Mutating an antibody Fv against an Acidobacteriota four helix bundle protein

The target was a four helix bundle protein from an Acidobacteriota bacterium: MAILTDLVVWQLADELRNEVFRLVGAERVHGDFRFRDQIRSAVSGVAANIAEGYGRRSHAEFARFLDFAMGSLRETENWLLDGAARGYWTSKQTSSAKLLCKRLTVALNNLRKYLRSTQTP

The starting Fv, numbered sequentially along each chain, was: VH: EVQLVESGGGLVQPGGSLRLSCAASGFTSSDYIDHWVRQAPGKGLEWVAYIFTEVDATSYADSVKGRFTISADTSKNTAYLQMNSLRAEDTAVYYCAREEIGYFYNTLQGLQYWGQGTLVTVSS VL: DIQMTQSPSSLSASVGDRVTITCRASQSIYNFLAWYQQKPGKAPKLLIYSASNLQSGVPSRFSGSRSGTDFTLTISSLQPEDFATYYCQQDFYSYYTTFGQGTKVEIK

The predicted pose of the binder on its target:
């Protein structure tokens, strides 16, 4: 039986969330509460939108929430760049998170394409 | 028709350097992560490093950090492993392997494509 | 830091036997596990990806399964060409990966 936590897109989103939470645990980020809250909210929104779409009745509705998950993913990527620009991390220190973002981008795109090609009326 | 070919192995003294190449051919446009995996004589597989050039992501096993550098030239479809400060324990067959990102929506792909390997021997 | 503990380190079996090889991860890796076959003098060959999915061209007698952090490769009826060494690999953290120590399957 397939459950939410068996979905590759959810598993990648959870791994990305863990990596982002590790990055914002750095002491240089500690006092920047707004930045930390913003990036944590954005990355958590990736998994949240996948979960919301998974609970929907149709493939079309699921695919729509994967669009929202993609939006949260792009926001997360922007906060990663912003944190590097603020001096919280080197670009190298964020490379694992950026690779996870790439894996997730491809997986979300492929799942959206699958869902839209198999929609029932 | 897809193929990975390693080159650059050989005999080298401890403290020496070698540069391995992995030439890829026959691959279609997809996102690939290039890996190096080594196998000491009579031993198991040991992952060494990977590179994904799109986001400048590299990673190294602890046993080689600071001594080995992975790089790639996407215009030549070739990955490289620069090995410096070689030690006897670096003696191994070095395989390049290629991981395809996102082949199916519901799977993470393992290392689908492997070269034949190139032998590096570090001996006085 | 994720360790993969593969067992057994070797086994002897006859053609037609059901063979089971286990890998245990030191922490949850979801289904981010692959299985490889390697014959002497050859590069490894991917058999199973994402714990249970059969790679194209791999015979259906091979299967993979997951129970928590325990992963199993099963060969339902061992064939002469299946005598080889088998490795599991985790890819949970995309910035590194680890292999199990290997299981050598030998003819009895």
């Amino acid at each position: 039986m397939a459950i939410l936590t068996d979905l590759v897109v959810w598993q990648l989103a959870d791994e990305l969330r863990n990596e982002v939470f590790r990055l914002v645990g750095a002491e240089r980020v500690h006092g920047d509460f707004r930045f930390r809250d913003q990036i944590r909210s954005a990355v958590s929104g990736v998994a949240a939108n996948i979960a919301e779409g998974y609970g929907r009745r149709s493939h079309a509705e699921f695919a729509r929430f994967l669009d929202f998950a993609m939006g949260s993913l792009r926001e997360t990527e922007n906060w990663l760049l912003d944190g590097a620009a603020r001096g919280y991390w080197t670009s190298k220190q964020t490379s694992s998170a950026k690779l996870l973002c790439k894996r997730l981008t491809v997986a979300l795109n492929n799942l959206r394409k699958y869902l839209r090609s198999t929609q029932t009326p | 028709e897809v193929q990975l070919v390693e080159s650059g192995g050989g005999l080298v003294q401890p403290g020496g350097s070698l540069r391995l190449s992995c030439a890829a051919s026959g691959f279609t446009s997809s996102d690939y992560i290039d890996h190096w995996v080594r196998q000491a004589p009579g031993k198991g597989l040991e992952w060494v490093a990977y590179i994904f050039t799109e986001v400048d992501a590299t990673s190294y096993a602890d046993s080689v950090k600071g001594r080995f550098t992975i790089s790639a030239d996407t215009s030549k479809n070739t990955a490289y492993l620069q090995m410096n400060s070689l030690r006897a324990e670096d003696t191994a067959v070095y395989y390049c392997a290629r991981e395809e990102i996102g082949y199916f929506y519901n799977t993470l792909q393992g290392l689908q494509y492997w070269g034949q390997g190139t032998l590096v021997t570090v001996s006085s | 830091d994720i360790q993969m503990t593969q067992s057994p380190s070797s086994l002897s079996a006859s053609v037609g036997d059901r063979v089971t090889i286990t890998c245990r991860a030191s922490q949850s890796i979801y289904n981010f596990l692959a299985w490889y076959q390697q014959k002497p003098g050859k590069a490894p060959k991917l058999l199973i990806y994402s714990a249970s999915n059969l790679q194209s061209g791999v015979p259906s007698r091979f299967s993979g399964s997951r129970s928590g952090t325990d992963f199993t490769l099963t060969i339902s009826s061992l064939q002469p060409e299946d005598f080889a060494t088998y490795y599991c690999q985790q890819d949970f953290y995309s910035y590194y990966t680890t292999f199990g120590q290997g299981t050598k399957v030998e003819i009895k």

All structures and binding effects described here were predicted by computation, not measured at the bench.

With heavy-chain T58→E, the binder likely ranked above the starting design. The CDR-H2 threonine had hydrogen-bonded to target K92. Glutamate lay against that lysine, formed a salt bridge with it and added a backbone hydrogen bond with target S95, while heavy-chain D56 gained bonds to target S91 and K98. Pairing the lysine with a full negative charge probably explained the gain. This variant became the parent.

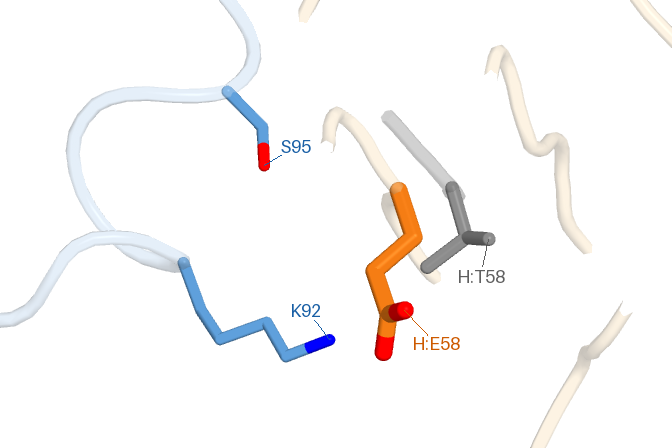
Heavy-chain T58→E beside target K92 and S95, with the old side chain in gray, the new one in orange and target residues in blue. Each close-up shows one of several predicted models, with close polar atoms joined by dashes; only those that persist from model to model count as bonds in the text.

In the presence of heavy-chain G102→N, predicted binding appeared unaffected. The CDR-H3 glycine had made a backbone hydrogen bond with target N110, whereas asparagine only grazed target V106 and N110. That bond seemed dispensable, and the parent stayed.

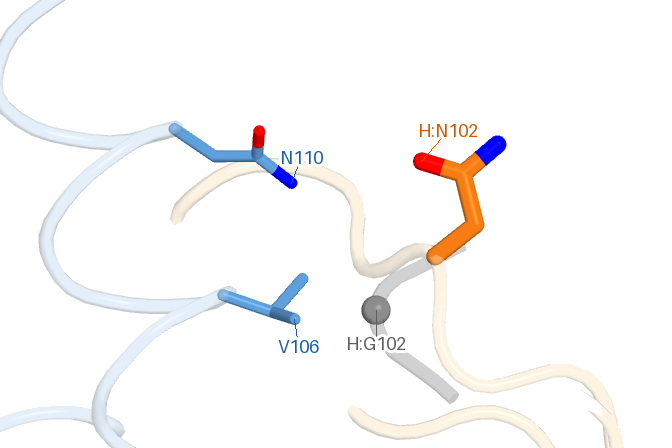
Heavy-chain G102→N with target V106 and N110.

Introducing heavy-chain A57→H left predicted binding intact. The CDR-H2 alanine had rested against target S95; histidine hydrogen-bonded to it and also reached target S96 and L99. However, heavy-chain V55 and D56 lost bonds to target K98 and picked up other contacts. The loop apparently traded one set of interactions for another, and the mutation was not kept.

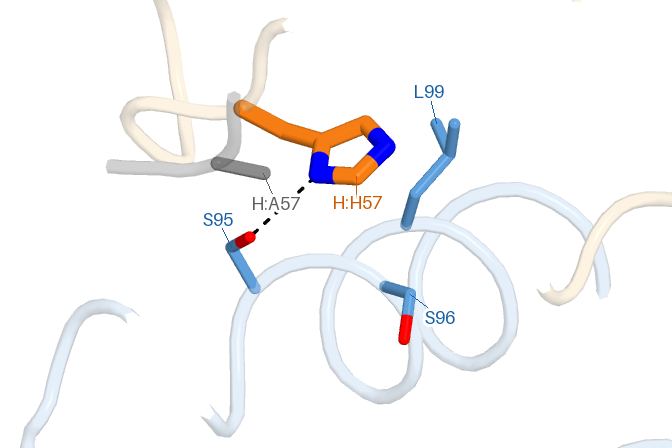
Heavy-chain A57→H with target S95, S96 and L99.

Heavy-chain T107→S brought no computed change from the parent. Both side chains merely brushed target V8 from CDR-H3, so the missing methyl group presumably had little to contribute.

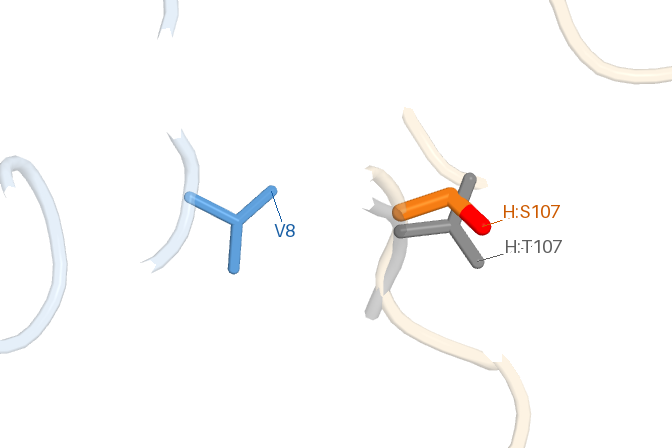
Heavy-chain T107→S near target V8.

When heavy-chain D56→G/Y105→W/L108→S was introduced, the modelled complex was about as tight as the parent's. Glycine gave up the aspartate's bonds to target S91, K92 and K98. In CDR-H3, Y105 had lain against target N110, L111 and Y114; tryptophan kept L111 and made a backbone-to-backbone hydrogen bond with target V8. Serine abandoned the leucine's hydrophobic contacts with target V8 and L12. New contacts elsewhere, including light-chain F32 against target L12, may have compensated. The parent was retained.

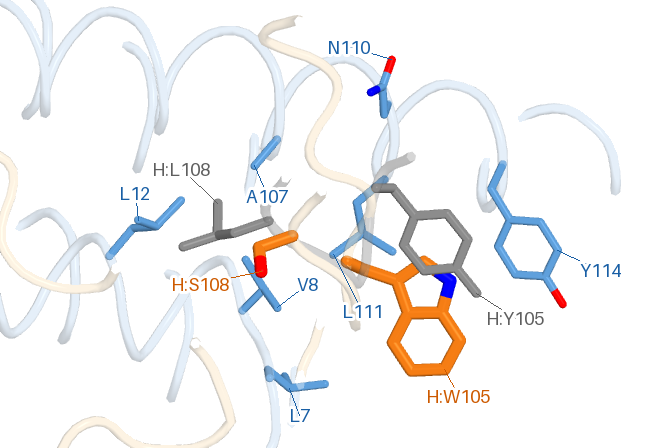
Heavy-chain Y105→W/L108→S with target V8, L12, N110, L111 and Y114.

The variant combining heavy-chain A57→D/Y105→L with light-chain Y95→I was predicted to be strongly affinity-reducing and was dropped. The original residues had touched target S95, the target's N110/L111/Y114 patch and target S96, respectively. The variant could not be placed reliably on the target, so there were no new contacts to explain the loss or single out a mutation.

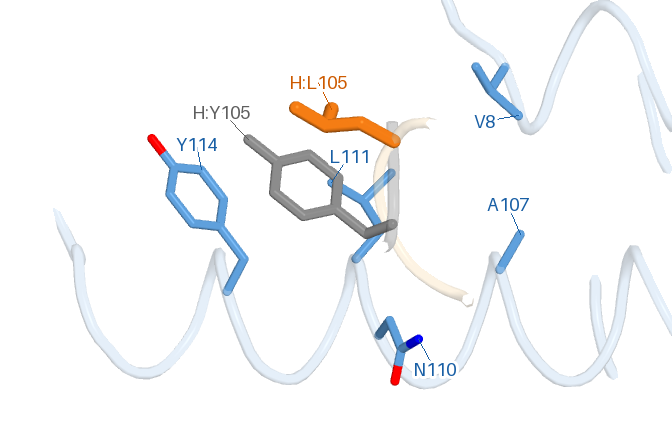
Heavy-chain Y105→L, laid onto the parent's pose, with target N110, L111 and Y114.

With light-chain Y95→D, the binder likely ranked alongside the parent, which stayed. The CDR-L3 tyrosine had leaned on target S96, which aspartate hardly reached, and light-chain F92 gained contact with target E15. The ring at position 95 seemed unnecessary in this background.

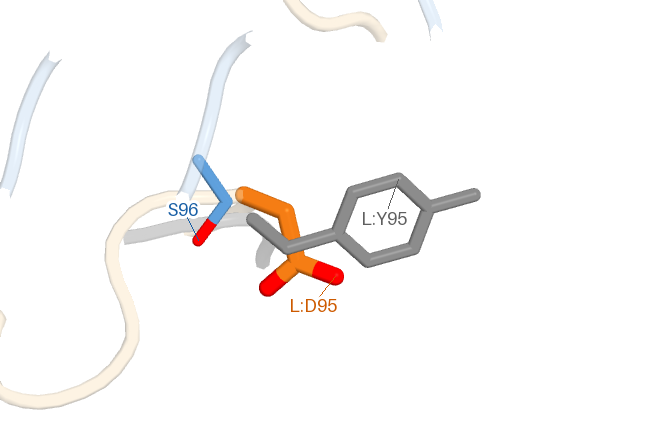
Light-chain Y95→D near target S96.

In the presence of heavy-chain T107→V, computed binding appeared unchanged. Valine skimmed target V8 just as threonine had, while heavy-chain L108 lost contact with V8 and light-chain F92 met target E15. Neither the hydroxyl nor the methyl at 107 seemed to matter, and threonine stayed.

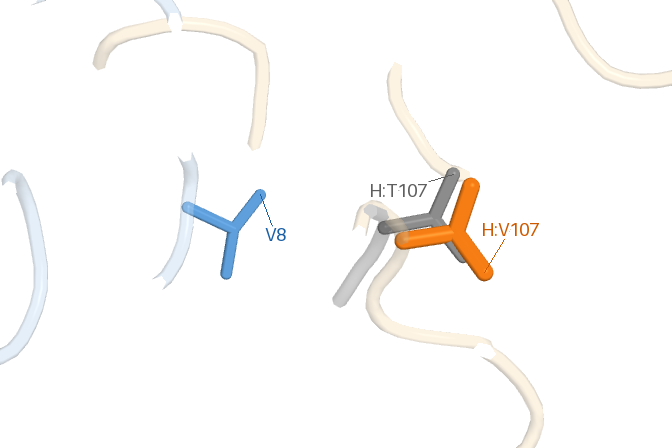
Heavy-chain T107→V near target V8.

Introducing heavy-chain Y105→V/L108→V with light-chain N31→S raised predicted binding. V105 kept the tyrosine's contacts with target N110, L111 and Y114, while V108 touched target V8 and L12 more lightly than leucine had. In CDR-L1, serine hydrogen-bonded to target Q11, which asparagine had only grazed. Heavy-chain N106 also settled against target V8, and light-chain F32 against target L12. Smaller side chains may have let the loops sit closer, though the credit could not be divided. All three mutations entered the parent.

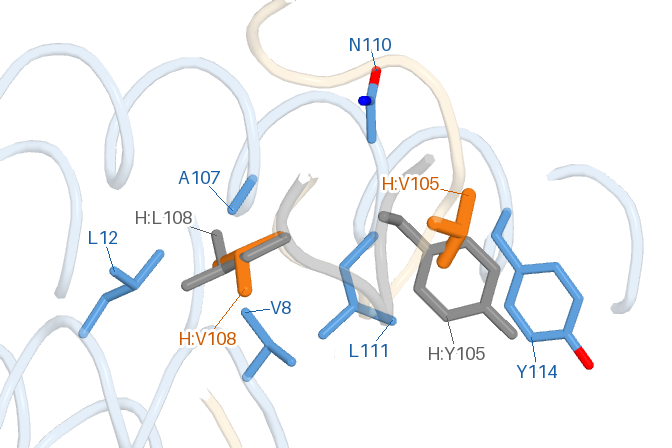
Heavy-chain Y105→V/L108→V with target V8, L12, N110, L111 and Y114.

Heavy-chain G102→N together with light-chain F92→D/T97→S was a predicted improvement on the parent. N102 again gave up the glycine's bond to target N110. In CDR-L3, D92 put a negative charge near target E15, which phenylalanine had brushed, and position 97 made no lasting target contact before or after. Heavy-chain Y103 gained a hydrogen bond to target R103, and CDR-H2 contacts shifted. The mutated residues' own contacts did not explain the gain, since like charges should repel and G102→N alone had been neutral in an earlier parent. This variant became the parent.

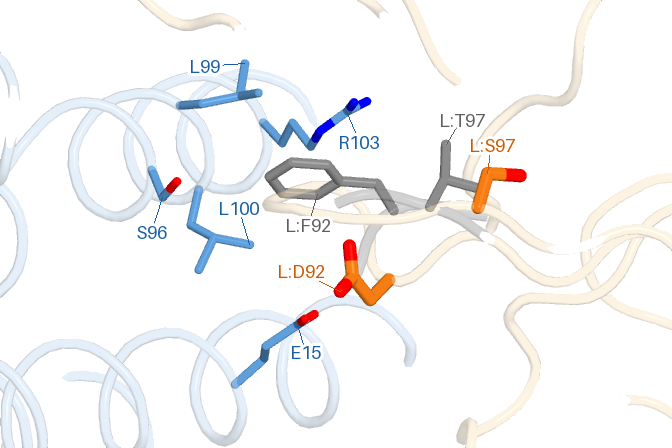
Light-chain F92→D/T97→S with target E15, S96, L99, L100 and R103.

When heavy-chain V55→W was introduced, the modelled complex was much weaker. Valine had fitted against target K98 and L99; tryptophan lay against target K98 and K102 and left the leucine. Heavy-chain D56 lost its backbone bond with target K92, and heavy-chain Y103 lost its hold on target R103. The indole was probably too bulky for this spot and disturbed the fit beyond its own loop. Valine was kept.

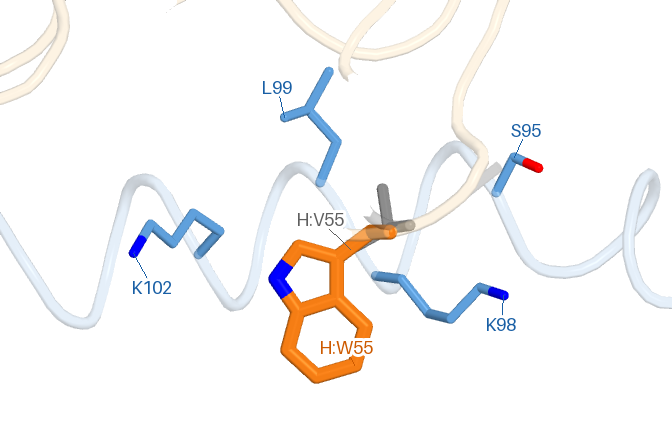
Heavy-chain V55→W with target S95, K98, L99 and K102.

Heavy-chain D56→W with light-chain D92→W/Y95→F was classed as sharply reducing predicted affinity. W56 lost the aspartate's backbone bonds with target K92 and S95. W92 replaced the like-charge pairing with packing against target E15. F95 still touched target E19 and S96 but lacked the hydroxyl that, in this parent, bonded to E19. Heavy-chain E58 also lost packing with target K92, and light-chain Y93 its backbone bond with target R103. Added bulk and lost hydrogen bonds were both plausible causes, and the parent stood.

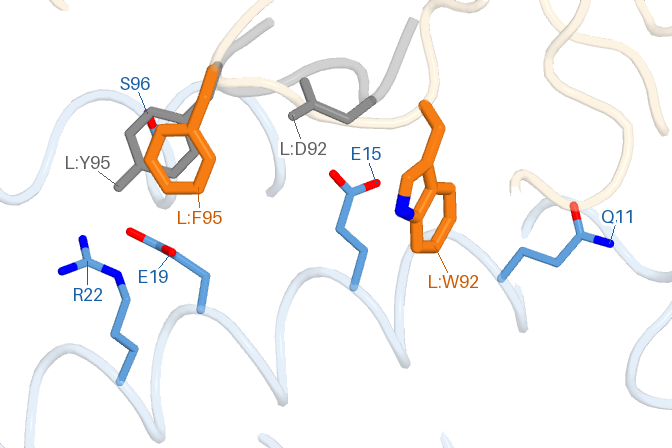
Light-chain D92→W/Y95→F with target E15, E19 and S96.

With heavy-chain Y103→L and light-chain Y30→I/Y93→K, the binder likely ranked far below the parent, which was kept. Y103 had spanned target R103, V106 and A107, with hydrogen bonds involving R103 and N110; leucine made only glancing contact. I30 touched target Q11 and E15 but lost the tyrosine's hydrogen bond to target D14. K93 exchanged a backbone bond with target R103 for one with E15 and brought a positive charge up to the arginine. Lost tyrosine contacts and charge repulsion may both have contributed.

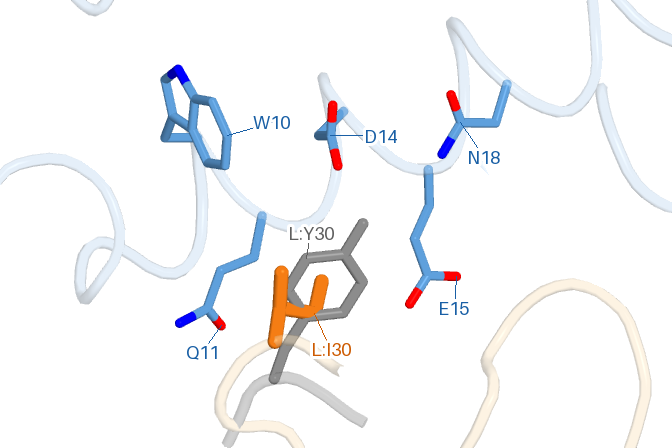
Light-chain Y30→I with target Q11, D14 and E15.

In the presence of heavy-chain D56→E, predicted binding appeared much the same. Aspartate's backbone bonds with target K92 and S95 gave way to a hydrogen bond from glutamate to target S91. Together with the earlier glycine variant, this suggested that aspartate was not essential here, though it remained in the parent.

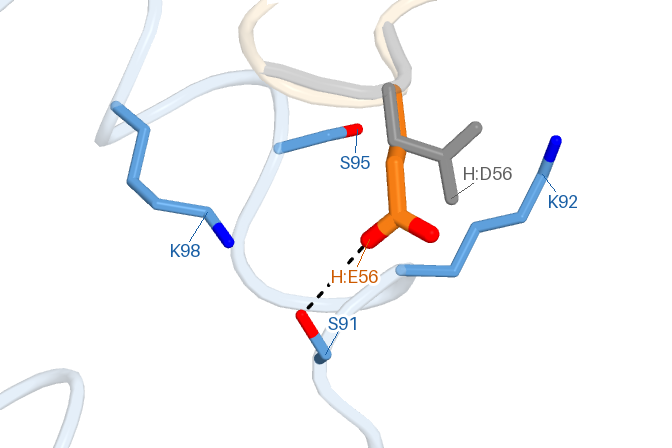
Heavy-chain D56→E with target S91, K92, S95 and K98.

Introducing heavy-chain E54→M/T107→M with light-chain D92→H lowered predicted binding greatly. M54 could not replace the CDR-H2 glutamate's salt bridge with target K102, and heavy-chain D31 lost packing against that lysine too. M107 remained marginal at target V8, and H92 lay against target E15 without the aspartate's negative charge. The broken salt bridge was a reasonable suspect, but it was never tested alone. None of these mutations was kept.

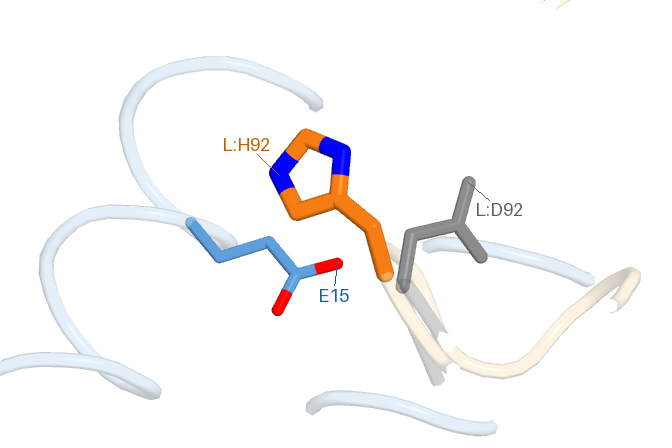
Light-chain D92→H beside target E15.

Heavy-chain N102→W with light-chain Y30→E/D92→E was a large predicted regression from the parent, and no trustworthy bound arrangement emerged. In the parent, N102 had lightly touched target V106 and N110, Y30 had bonded to target D14, and D92 had sat near target E15. Two glutamates facing that acidic patch might have been repelled, or tryptophan might have crowded the interface, but no contacts were available to decide.

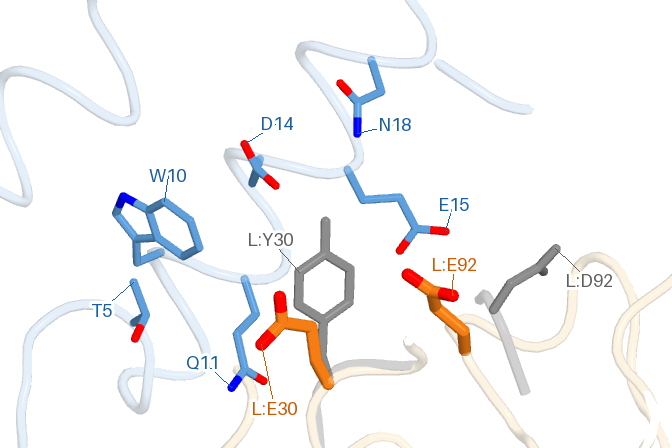
Light-chain Y30→E/D92→E, laid onto the parent's pose, with target Q11, D14 and E15.

The best design overall carried heavy-chain T58→E/G102→N/Y105→V/L108→V and light-chain N31→S/F92→D/T97→S. It was predicted to bind far better than the starting Fv, with a confidently modelled interface.

Its sequence was: VH: EVQLVESGGGLVQPGGSLRLSCAASGFTSSDYIDHWVRQAPGKGLEWVAYIFTEVDAESYADSVKGRFTISADTSKNTAYLQMNSLRAEDTAVYYCAREEINYFVNTVQGLQYWGQGTLVTVSS VL: DIQMTQSPSSLSASVGDRVTITCRASQSIYSFLAWYQQKPGKAPKLLIYSASNLQSGVPSRFSGSRSGTDFTLTISSLQPEDFATYYCQQDDYSYYSTFGQGTKVEIK

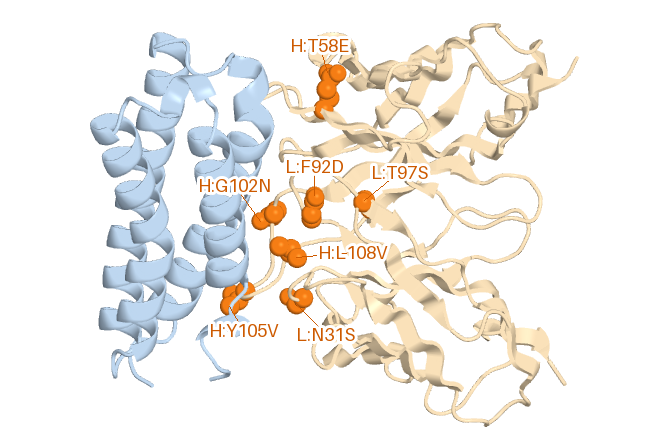
The whole final complex, with the target in pale blue, the binder in pale orange and side chains that differ from the start as orange spheres.

The predictions favored acidic side chains opposite the target's basic residues: heavy-chain E58 at K92, D31 and E54 at K102, and E99 at R103. Of these, only E58 was supported by a single mutation. Target L99 was covered by heavy-chain I33, Y50, F52, V55 and A57, with position 55 favoring a compact hydrophobic residue. Heavy-chain Y103 and light-chain Y93 lay against target R103, while heavy-chain V105, N106 and V108 fitted the hydrophobic surface formed by target L7, V8, L12 and Y114. The target's polar stretch from Q11 to E19 was met by hydroxyls from light-chain Y30, S31, S94 and Y95. Heavy-chain 107 tolerated small substitutions, and single changes at heavy-chain 56, 57 and 102 and light-chain 95 were neutral.

The clearest thing to avoid was tryptophan at heavy-chain 55. On weaker evidence from combined mutations, the predictions also argued against removing the charge of heavy-chain E54, replacing heavy-chain Y103 or light-chain Y30, and placing a positive charge beside target R103. Every variant that replaced light-chain D92 fared much worse, always alongside other mutations, so they favored leaving it in place despite its nearness to target E15.